Biochemist: The target is the HipA-like C-terminal domain-containing protein from Corynebacterium cystitidis: MNWEYHALESYRLAGARVAEAQTITVGDTTVLVLQRFDRGQHGQRISFISAMTATGKRDGEAADYLDIVDAIRHISGDIEGDLEELFRRATLNVVLGNTDDHLRNHAFLSRKEHWFLSPAFDVNPNPQLHARRATSIVGAAQFPEEVHALHPLAEECGLTTLRAKQIVEEIIAAAEHWELESVEQ

The starting nanobody, numbered sequentially, is: QVQLVESGGGSVQAGGSLRLSCAASGNNFSLLLAGWFRQAPGKEREGVAALRWIRGGAYYADSVKGRFTVSLDNAKNTVYLQMNSLKPEDTALYYCAAVDLKKLLKPDPGSEFDYWGQGTQVTVSA

A model of the two together, with the target as the first chain:
Amino acid sequence: MNWEYHALESYRLAGARVAEAQTITVGDTTVLVLQRFDRGQHGQRISFISAMTATGKRDGEAADYLDIVDAIRHISGDIEGDLEELFRRATLNVVLGNTDDHLRNHAFLSRKEHWFLSPAFDVNPNPQLHARRATSIVGAAQFPEEVHALHPLAEECGLTTLRAKQIVEEIIAAAEHWELESVEQ
Amino acid sequence: QVQLVESGGGSVQAGGSLRLSCAASGNNFSLLLAGWFRQAPGKEREGVAALRWIRGGAYYADSVKGRFTVSLDNAKNTVYLQMNSLKPEDTALYYCAAVDLKKLLKPDPGSEFDYWGQGTQVTVSA
């Protein structure tokens, strides 16, 4: 029913970090509810910054996934893990058609004085094939160029060819189990 | 190793209809996108319609919107192009093309699409 909820579930099935989500019915309306991830187990606030802040970019400035790579390398407490997550997320965004993945939809959480790439949130697939991506991938912002750009992105994320291929295979396997809003069978 | 085979072309009078099919066969592929292109004699190849295999969504060139419909049969790995209200300017060799998720990480793919069919002729007489 809710495109955003199904997109988040697709990310979860593909092994990405995702915000907890559920749907509830209010009258005849279905509403998506996202669990806050900037709270700890005891209610304490967890510092949160957007990738726009972490990269130093301003609204309207051209942005690329390599800018996020650079931010991760600069601030992350788990560079290897966060770069792998970024590649998985970029691949999912291409496969699912989430072209509205601007820097404000990528964020970092602070835990014990280290920054980590946050769970995915505000995933909003766009079914139009020619939509330009808000954050380019190694210079590519449209189909099909953005698909090919995942290769150099994997290299910039420090992934071996084998590991990048494993991640892509995990996404393909997850895709076989996705429930599309218009198709059950 | 993967083949795209078009069928359904032919001759029809203006105002008529044709349905093109493009069947994908082979091993070890997972298609993301399939599209239809056409090339008339003396003209450059142009995109006609496309759809995303996963999540749906379709694109149509302005010249065919409202007349052509692209659709998918996942079980048969087949994409269709239903062409209605055909005009003489639709006369062309029609090609199917596809993007394969399993080829995402190949260095320098050489082409924006991973697979191309041989083409099927559509001729529309006045």

Structural biologist: All the structures and binding effects here are computed, and would take experiments to confirm.

Biochemist: What does R55->L + A58->T do in the nanobody's CDR2?

Structural biologist: Predicted affinity rises, and both edits are kept. Arginine lies against target L96 and P125, while leucine retains only L96. An uncharged side chain may suit that hydrophobic spot better, though T58, grazing target P127 and now L129, could also contribute.

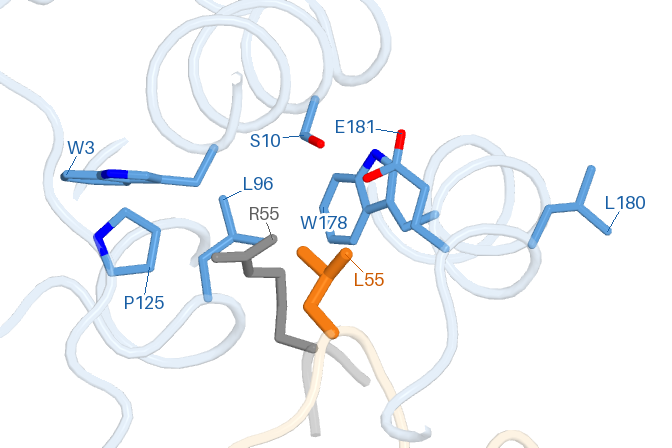
R55->L near target L96 and P125, with the old side chain gray, the new one orange and target residues blue. Dashes in these pictures mark polar contacts in a single prediction; only those that persist from model to model count as bonds in the text.

Biochemist: And R52->L + Y59->R, also in CDR2?

Structural biologist: The modelled interaction gets much weaker. Leucine cannot make R52's hydrogen bond to the backbone of target V95, and it loses L129 too. R59 bonds to the backbone of target L96 and N126, but the pose shifts and nanobody K102 loses its salt bridge to target E169.

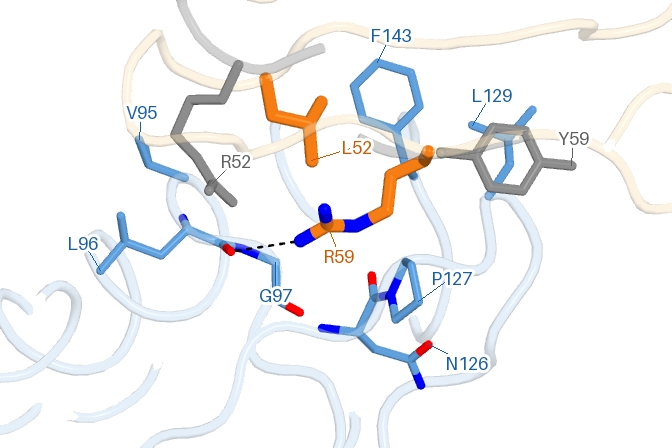
R52->L + Y59->R near target V95, L96, N126 and L129, with the old binder overlaid on the new pose.

Biochemist: What about P109->S + S111->L in CDR3?

Structural biologist: That mutant ranks worse. P109 rests against target H148, whereas serine finds no stable partner, and L111 only brushes H148, as its predecessor does. Losing proline's contact or its stiffness may be the cost.

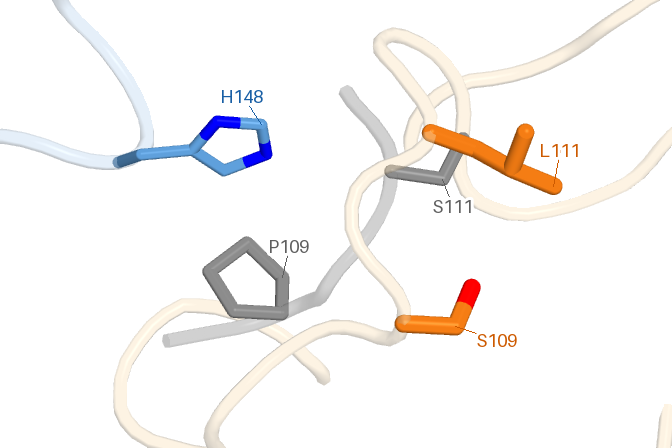
P109->S + S111->L beside target H148.

Biochemist: How does G57->T + L104->I compare with the best design so far?

Structural biologist: Predicted affinity is essentially unchanged, so neither edit is adopted. Isoleucine keeps target V147 and L150 but lets go of V168, and T57 gives up glycine's faint contact with target P127 and L129. This hydrophobic patch seems to accept either leucine or its isomer.

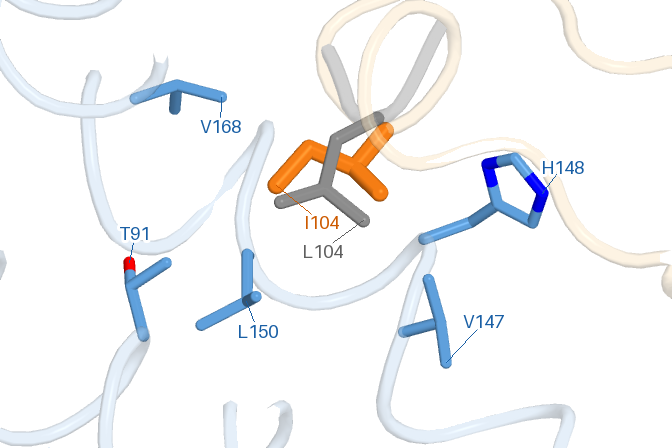
L104->I near target V147, L150 and V168.

Biochemist: Suppose CDR3 takes L101->G + L104->P.

Structural biologist: That is expected to reduce affinity. Glycine has no side chain to cover target I172, and proline leaves V147, L150 and V168, merely skimming H151. Both edits probably uncover hydrophobic surface on the target's helices.

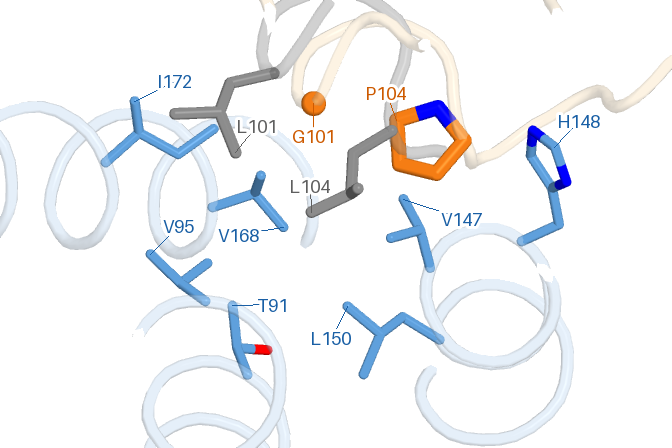
L101->G + L104->P near target V147, L150, V168 and I172.

Biochemist: What happens with L55->Y + L101->V?

Structural biologist: Predicted affinity falls sharply. Tyrosine adds target P125 and W178 to the L96 contact, and valine still reaches I172, but the salt bridge from nanobody K102 disappears. The ring may be too bulky or the valine too short; this pair cannot tell us which.

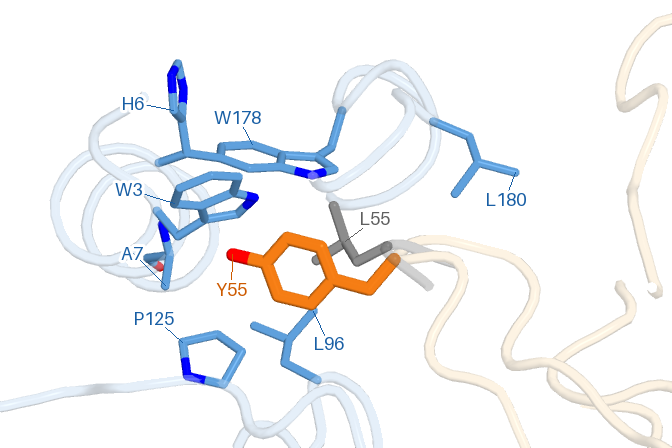
L55->Y near target L96, P125 and W178.

Biochemist: And D108->P + E112->L in CDR3?

Structural biologist: The modelled interaction gets stronger, making this the best design so far. E112 holds a negative charge close to target E145. Leucine keeps the contacts with P144 and E145 and the backbone hydrogen bond to H148, presumably without the repulsion. Neither residue at 108 touches the target consistently here, though proline might steady the loop.

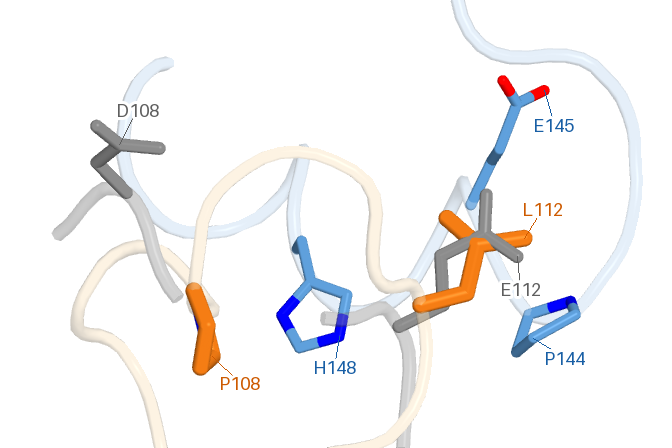
D108->P + E112->L near target P144, E145 and H148.

Biochemist: How does I54->L + K102->L fare on that background?

Structural biologist: It ranks worse. Either residue at 54 meets target W178, so the clearer change is at 102 in CDR3. Leucine lies against target V168 and I172 but cannot form lysine's salt bridge with E169, and the extra hydrophobic contact apparently does not compensate.

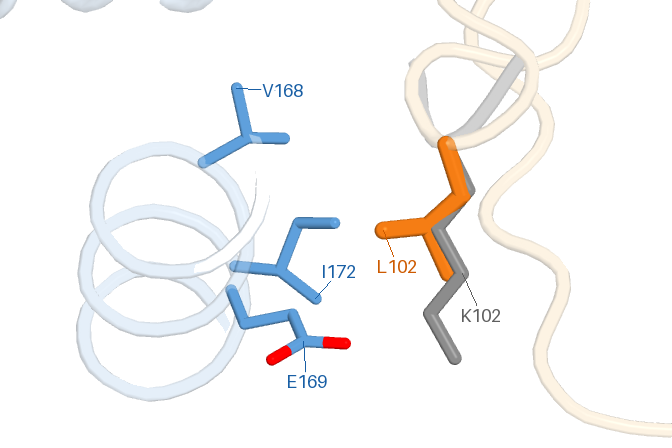
K102->L near target V168, E169 and I172.

Biochemist: What about L55->R + P107->L?

Structural biologist: This pair is expected to reduce affinity greatly. The restored arginine reaches target W3, L96 and L180, but loses L55's contact with P127 and its backbone hydrogen bond to V183. In CDR3, L107 gives up proline's contact with target H148. Charge in a hydrophobic spot and a looser loop are both plausible causes.

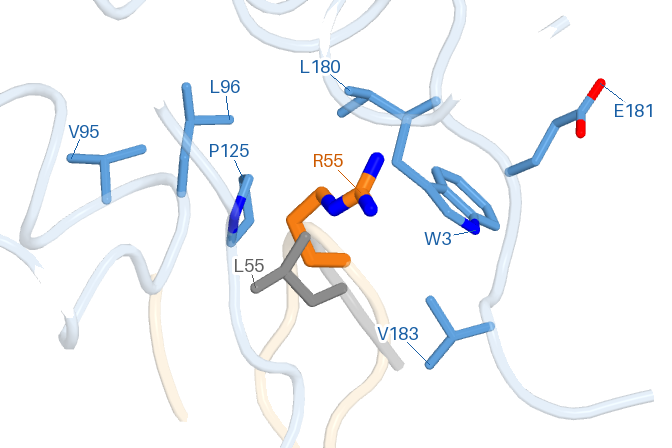
L55->R near target W3, L96, L180 and V183.

Biochemist: What comes of L33->W + Y59->I?

Structural biologist: The mutant ranks far worse. L33, in CDR1, nestles among target L129, F143 and P144, while tryptophan keeps only F143, suggesting that it is too large for the space. I59 gains contact with target L129 and H130, without rescuing the pair.

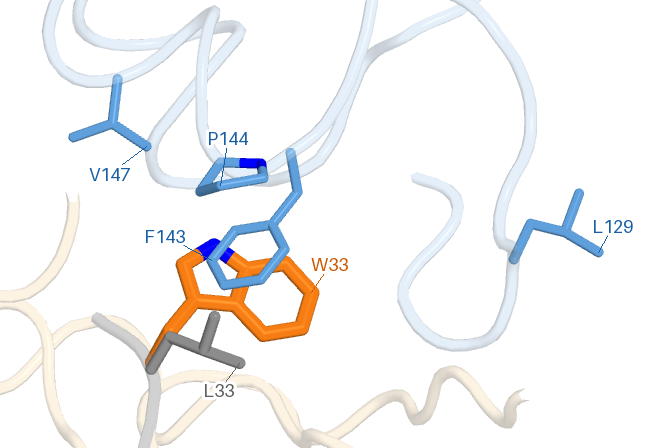
L33->W near target L129, F143 and P144.

Biochemist: And a smaller change, G57->A + V99->I?

Structural biologist: Predicted affinity falls. Alanine sits more firmly against target P127 and L129 than glycine does. At the base of CDR3, however, V99 fits against target P144 and V147, and isoleucine only grazes them. Even one added carbon may disturb the fit there.

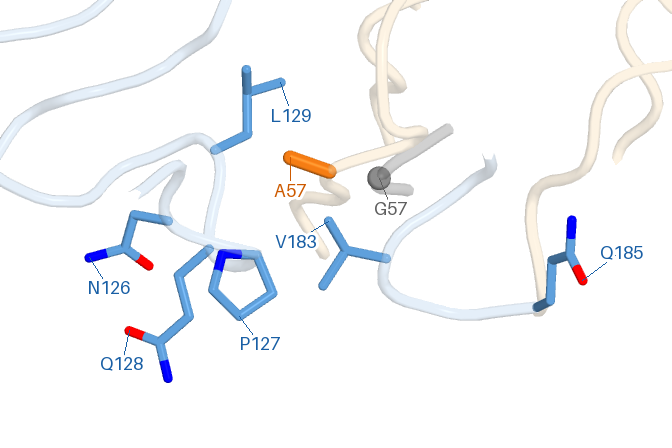
G57->A near target P127 and L129.

Biochemist: What does I54->K + G57->T do in CDR2?

Structural biologist: It makes the modelled interaction much weaker. Lysine forms a salt bridge with target E176 but abandons isoleucine's contact with W178, and T57 again finds no lasting partner. Since T57 also appears in a mutant with little predicted change, I suspect the loss of hydrophobic contact at 54.

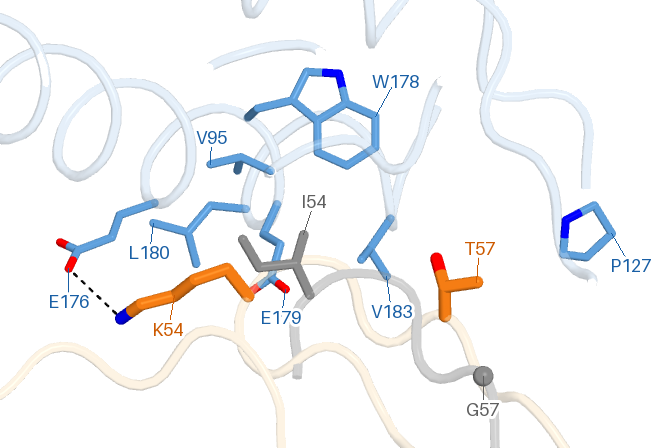
I54->K + G57->T near target P127, E176, W178 and E179.

Biochemist: How about L32->M + L101->W?

Structural biologist: It ranks far worse, and the prediction cannot place the nanobody reliably, so the new contacts are unknown. Before the edits, L32 in CDR1 touches target V95, F143 and V147, and L101 touches T91, V95, V168 and I172. Tryptophan could overfill that space, but this is a guess.

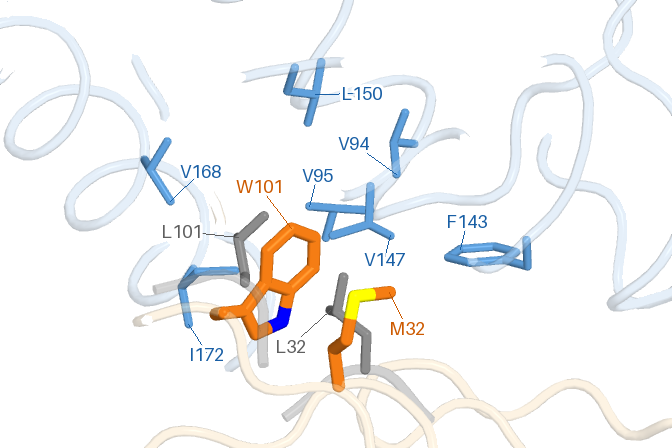
L32->M + L101->W near target V95, F143, V147, V168 and I172.

Biochemist: And L33->F + G57->Y?

Structural biologist: Predicted affinity falls steeply. Phenylalanine holds on to target L129 and F143 but loses P144, as tryptophan does, while Y57 leans on target P127 and V183. Both aromatic residues tried at 33 appear in much poorer mutants, hinting at a size limit, although each comes with another edit.

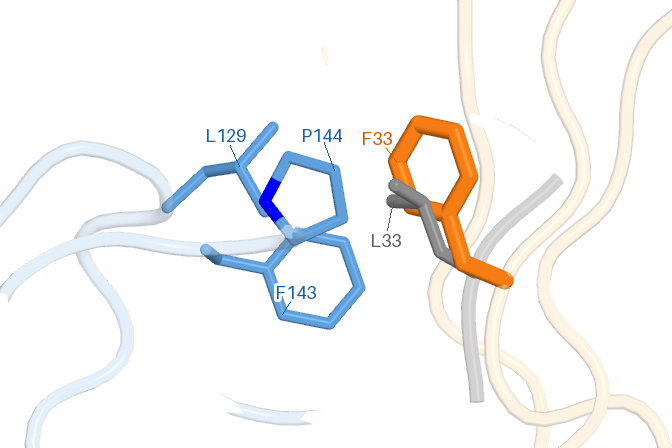
L33->F near target L129, F143 and P144.

Biochemist: What about D100->E + D114->S in CDR3?

Structural biologist: The modelled interaction gets far weaker, and the pose shifts. The aspartates only lightly touch the target, D100 at V147 and D114 at H148, and their replacements make no consistent contact. Such small losses hardly explain the result; perhaps the aspartates help shape the loop.

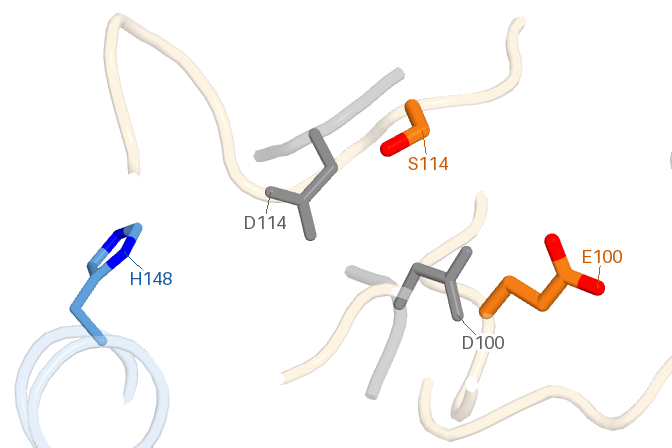
D100->E + D114->S near target H148.

Biochemist: How does L104->V + K106->D turn out?

Structural biologist: It is expected to enhance affinity, and becomes the best design so far. In the preceding design, L104 only skims target H151, K165 and V168, whereas valine settles against V147, L150 and V168. The shorter side chain may fit this version of the loop better. Neither residue at 106 has a stable target contact, but its charge reversal could still matter.

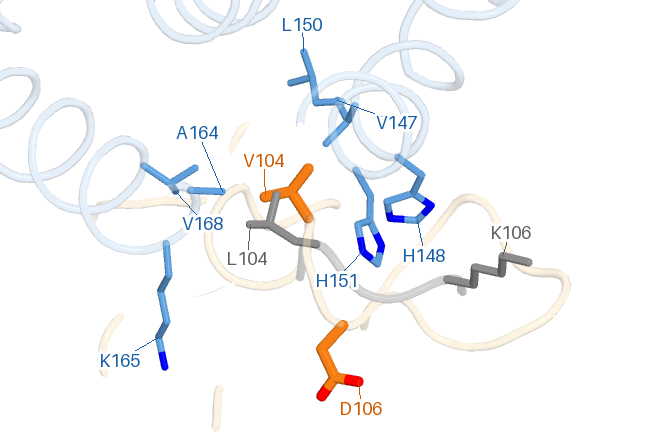
L104->V + K106->D near target V147, L150, H151, K165 and V168.

Biochemist: And A50->V + L101->V?

Structural biologist: That ranks far worse and is set aside. V50, in CDR2, makes fuller contact with target L129, but V101 keeps only I172, losing T91, V95 and V168. Valine probably lacks the reach needed at 101.

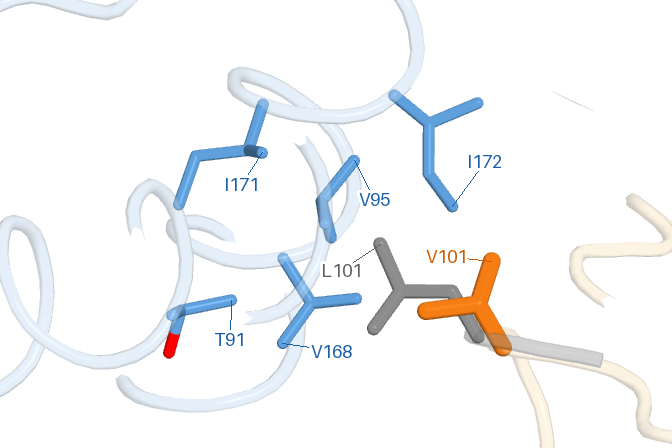
L101->V near target T91, V95, V168 and I172.

Biochemist: Which design is best overall?

Structural biologist: The one carrying R55->L + A58->T + L104->V + K106->D + D108->P + E112->L. It ranks far better than the start, with a confidently predicted interface: QVQLVESGGGSVQAGGSLRLSCAASGNNFSLLLAGWFRQAPGKEREGVAALRWILGGTYYADSVKGRFTVSLDNAKNTVYLQMNSLKPEDTALYYCAAVDLKKVLDPPPGSLFDYWGQGTQVTVSA

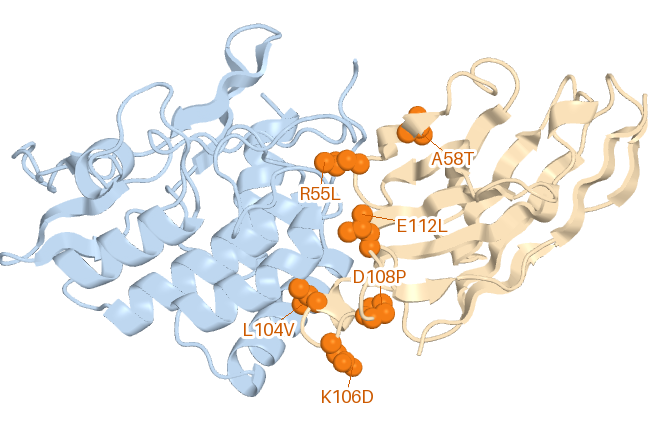
The whole final complex, with the target pale blue, the binder pale orange and side chains that differ from the start as orange spheres.

Biochemist: So what does this target want from a binder?

Structural biologist: The predictions favor aliphatic side chains of closely matched size, though paired edits leave individual credit uncertain. In CDR3, that means L101 against target T91, V95, V168 and I172, V104 against V147, L150 and V168, and V99 against P144 and V147. Nanobody L105 covers target H151, A164 and K165, and uncharged L112 sits beside E145. In CDR1, L32 meets target V95 and V147, and L33 meets L129, F143 and P144. In CDR2, I54 covers target W178, L55 lies against P127 and L180, and R52 supplies hydrogen bonds to the backbone of V94 and V95.

They also favor retaining the nanobody's CDR3 prolines, D100, D114 and K102, although K102's salt bridge is absent from the final model. They disfavor aromatic rings at binder positions 33, 55 and 101, a smaller residue at 101, positive charge at 54 or 55, and negative charge beside target E145.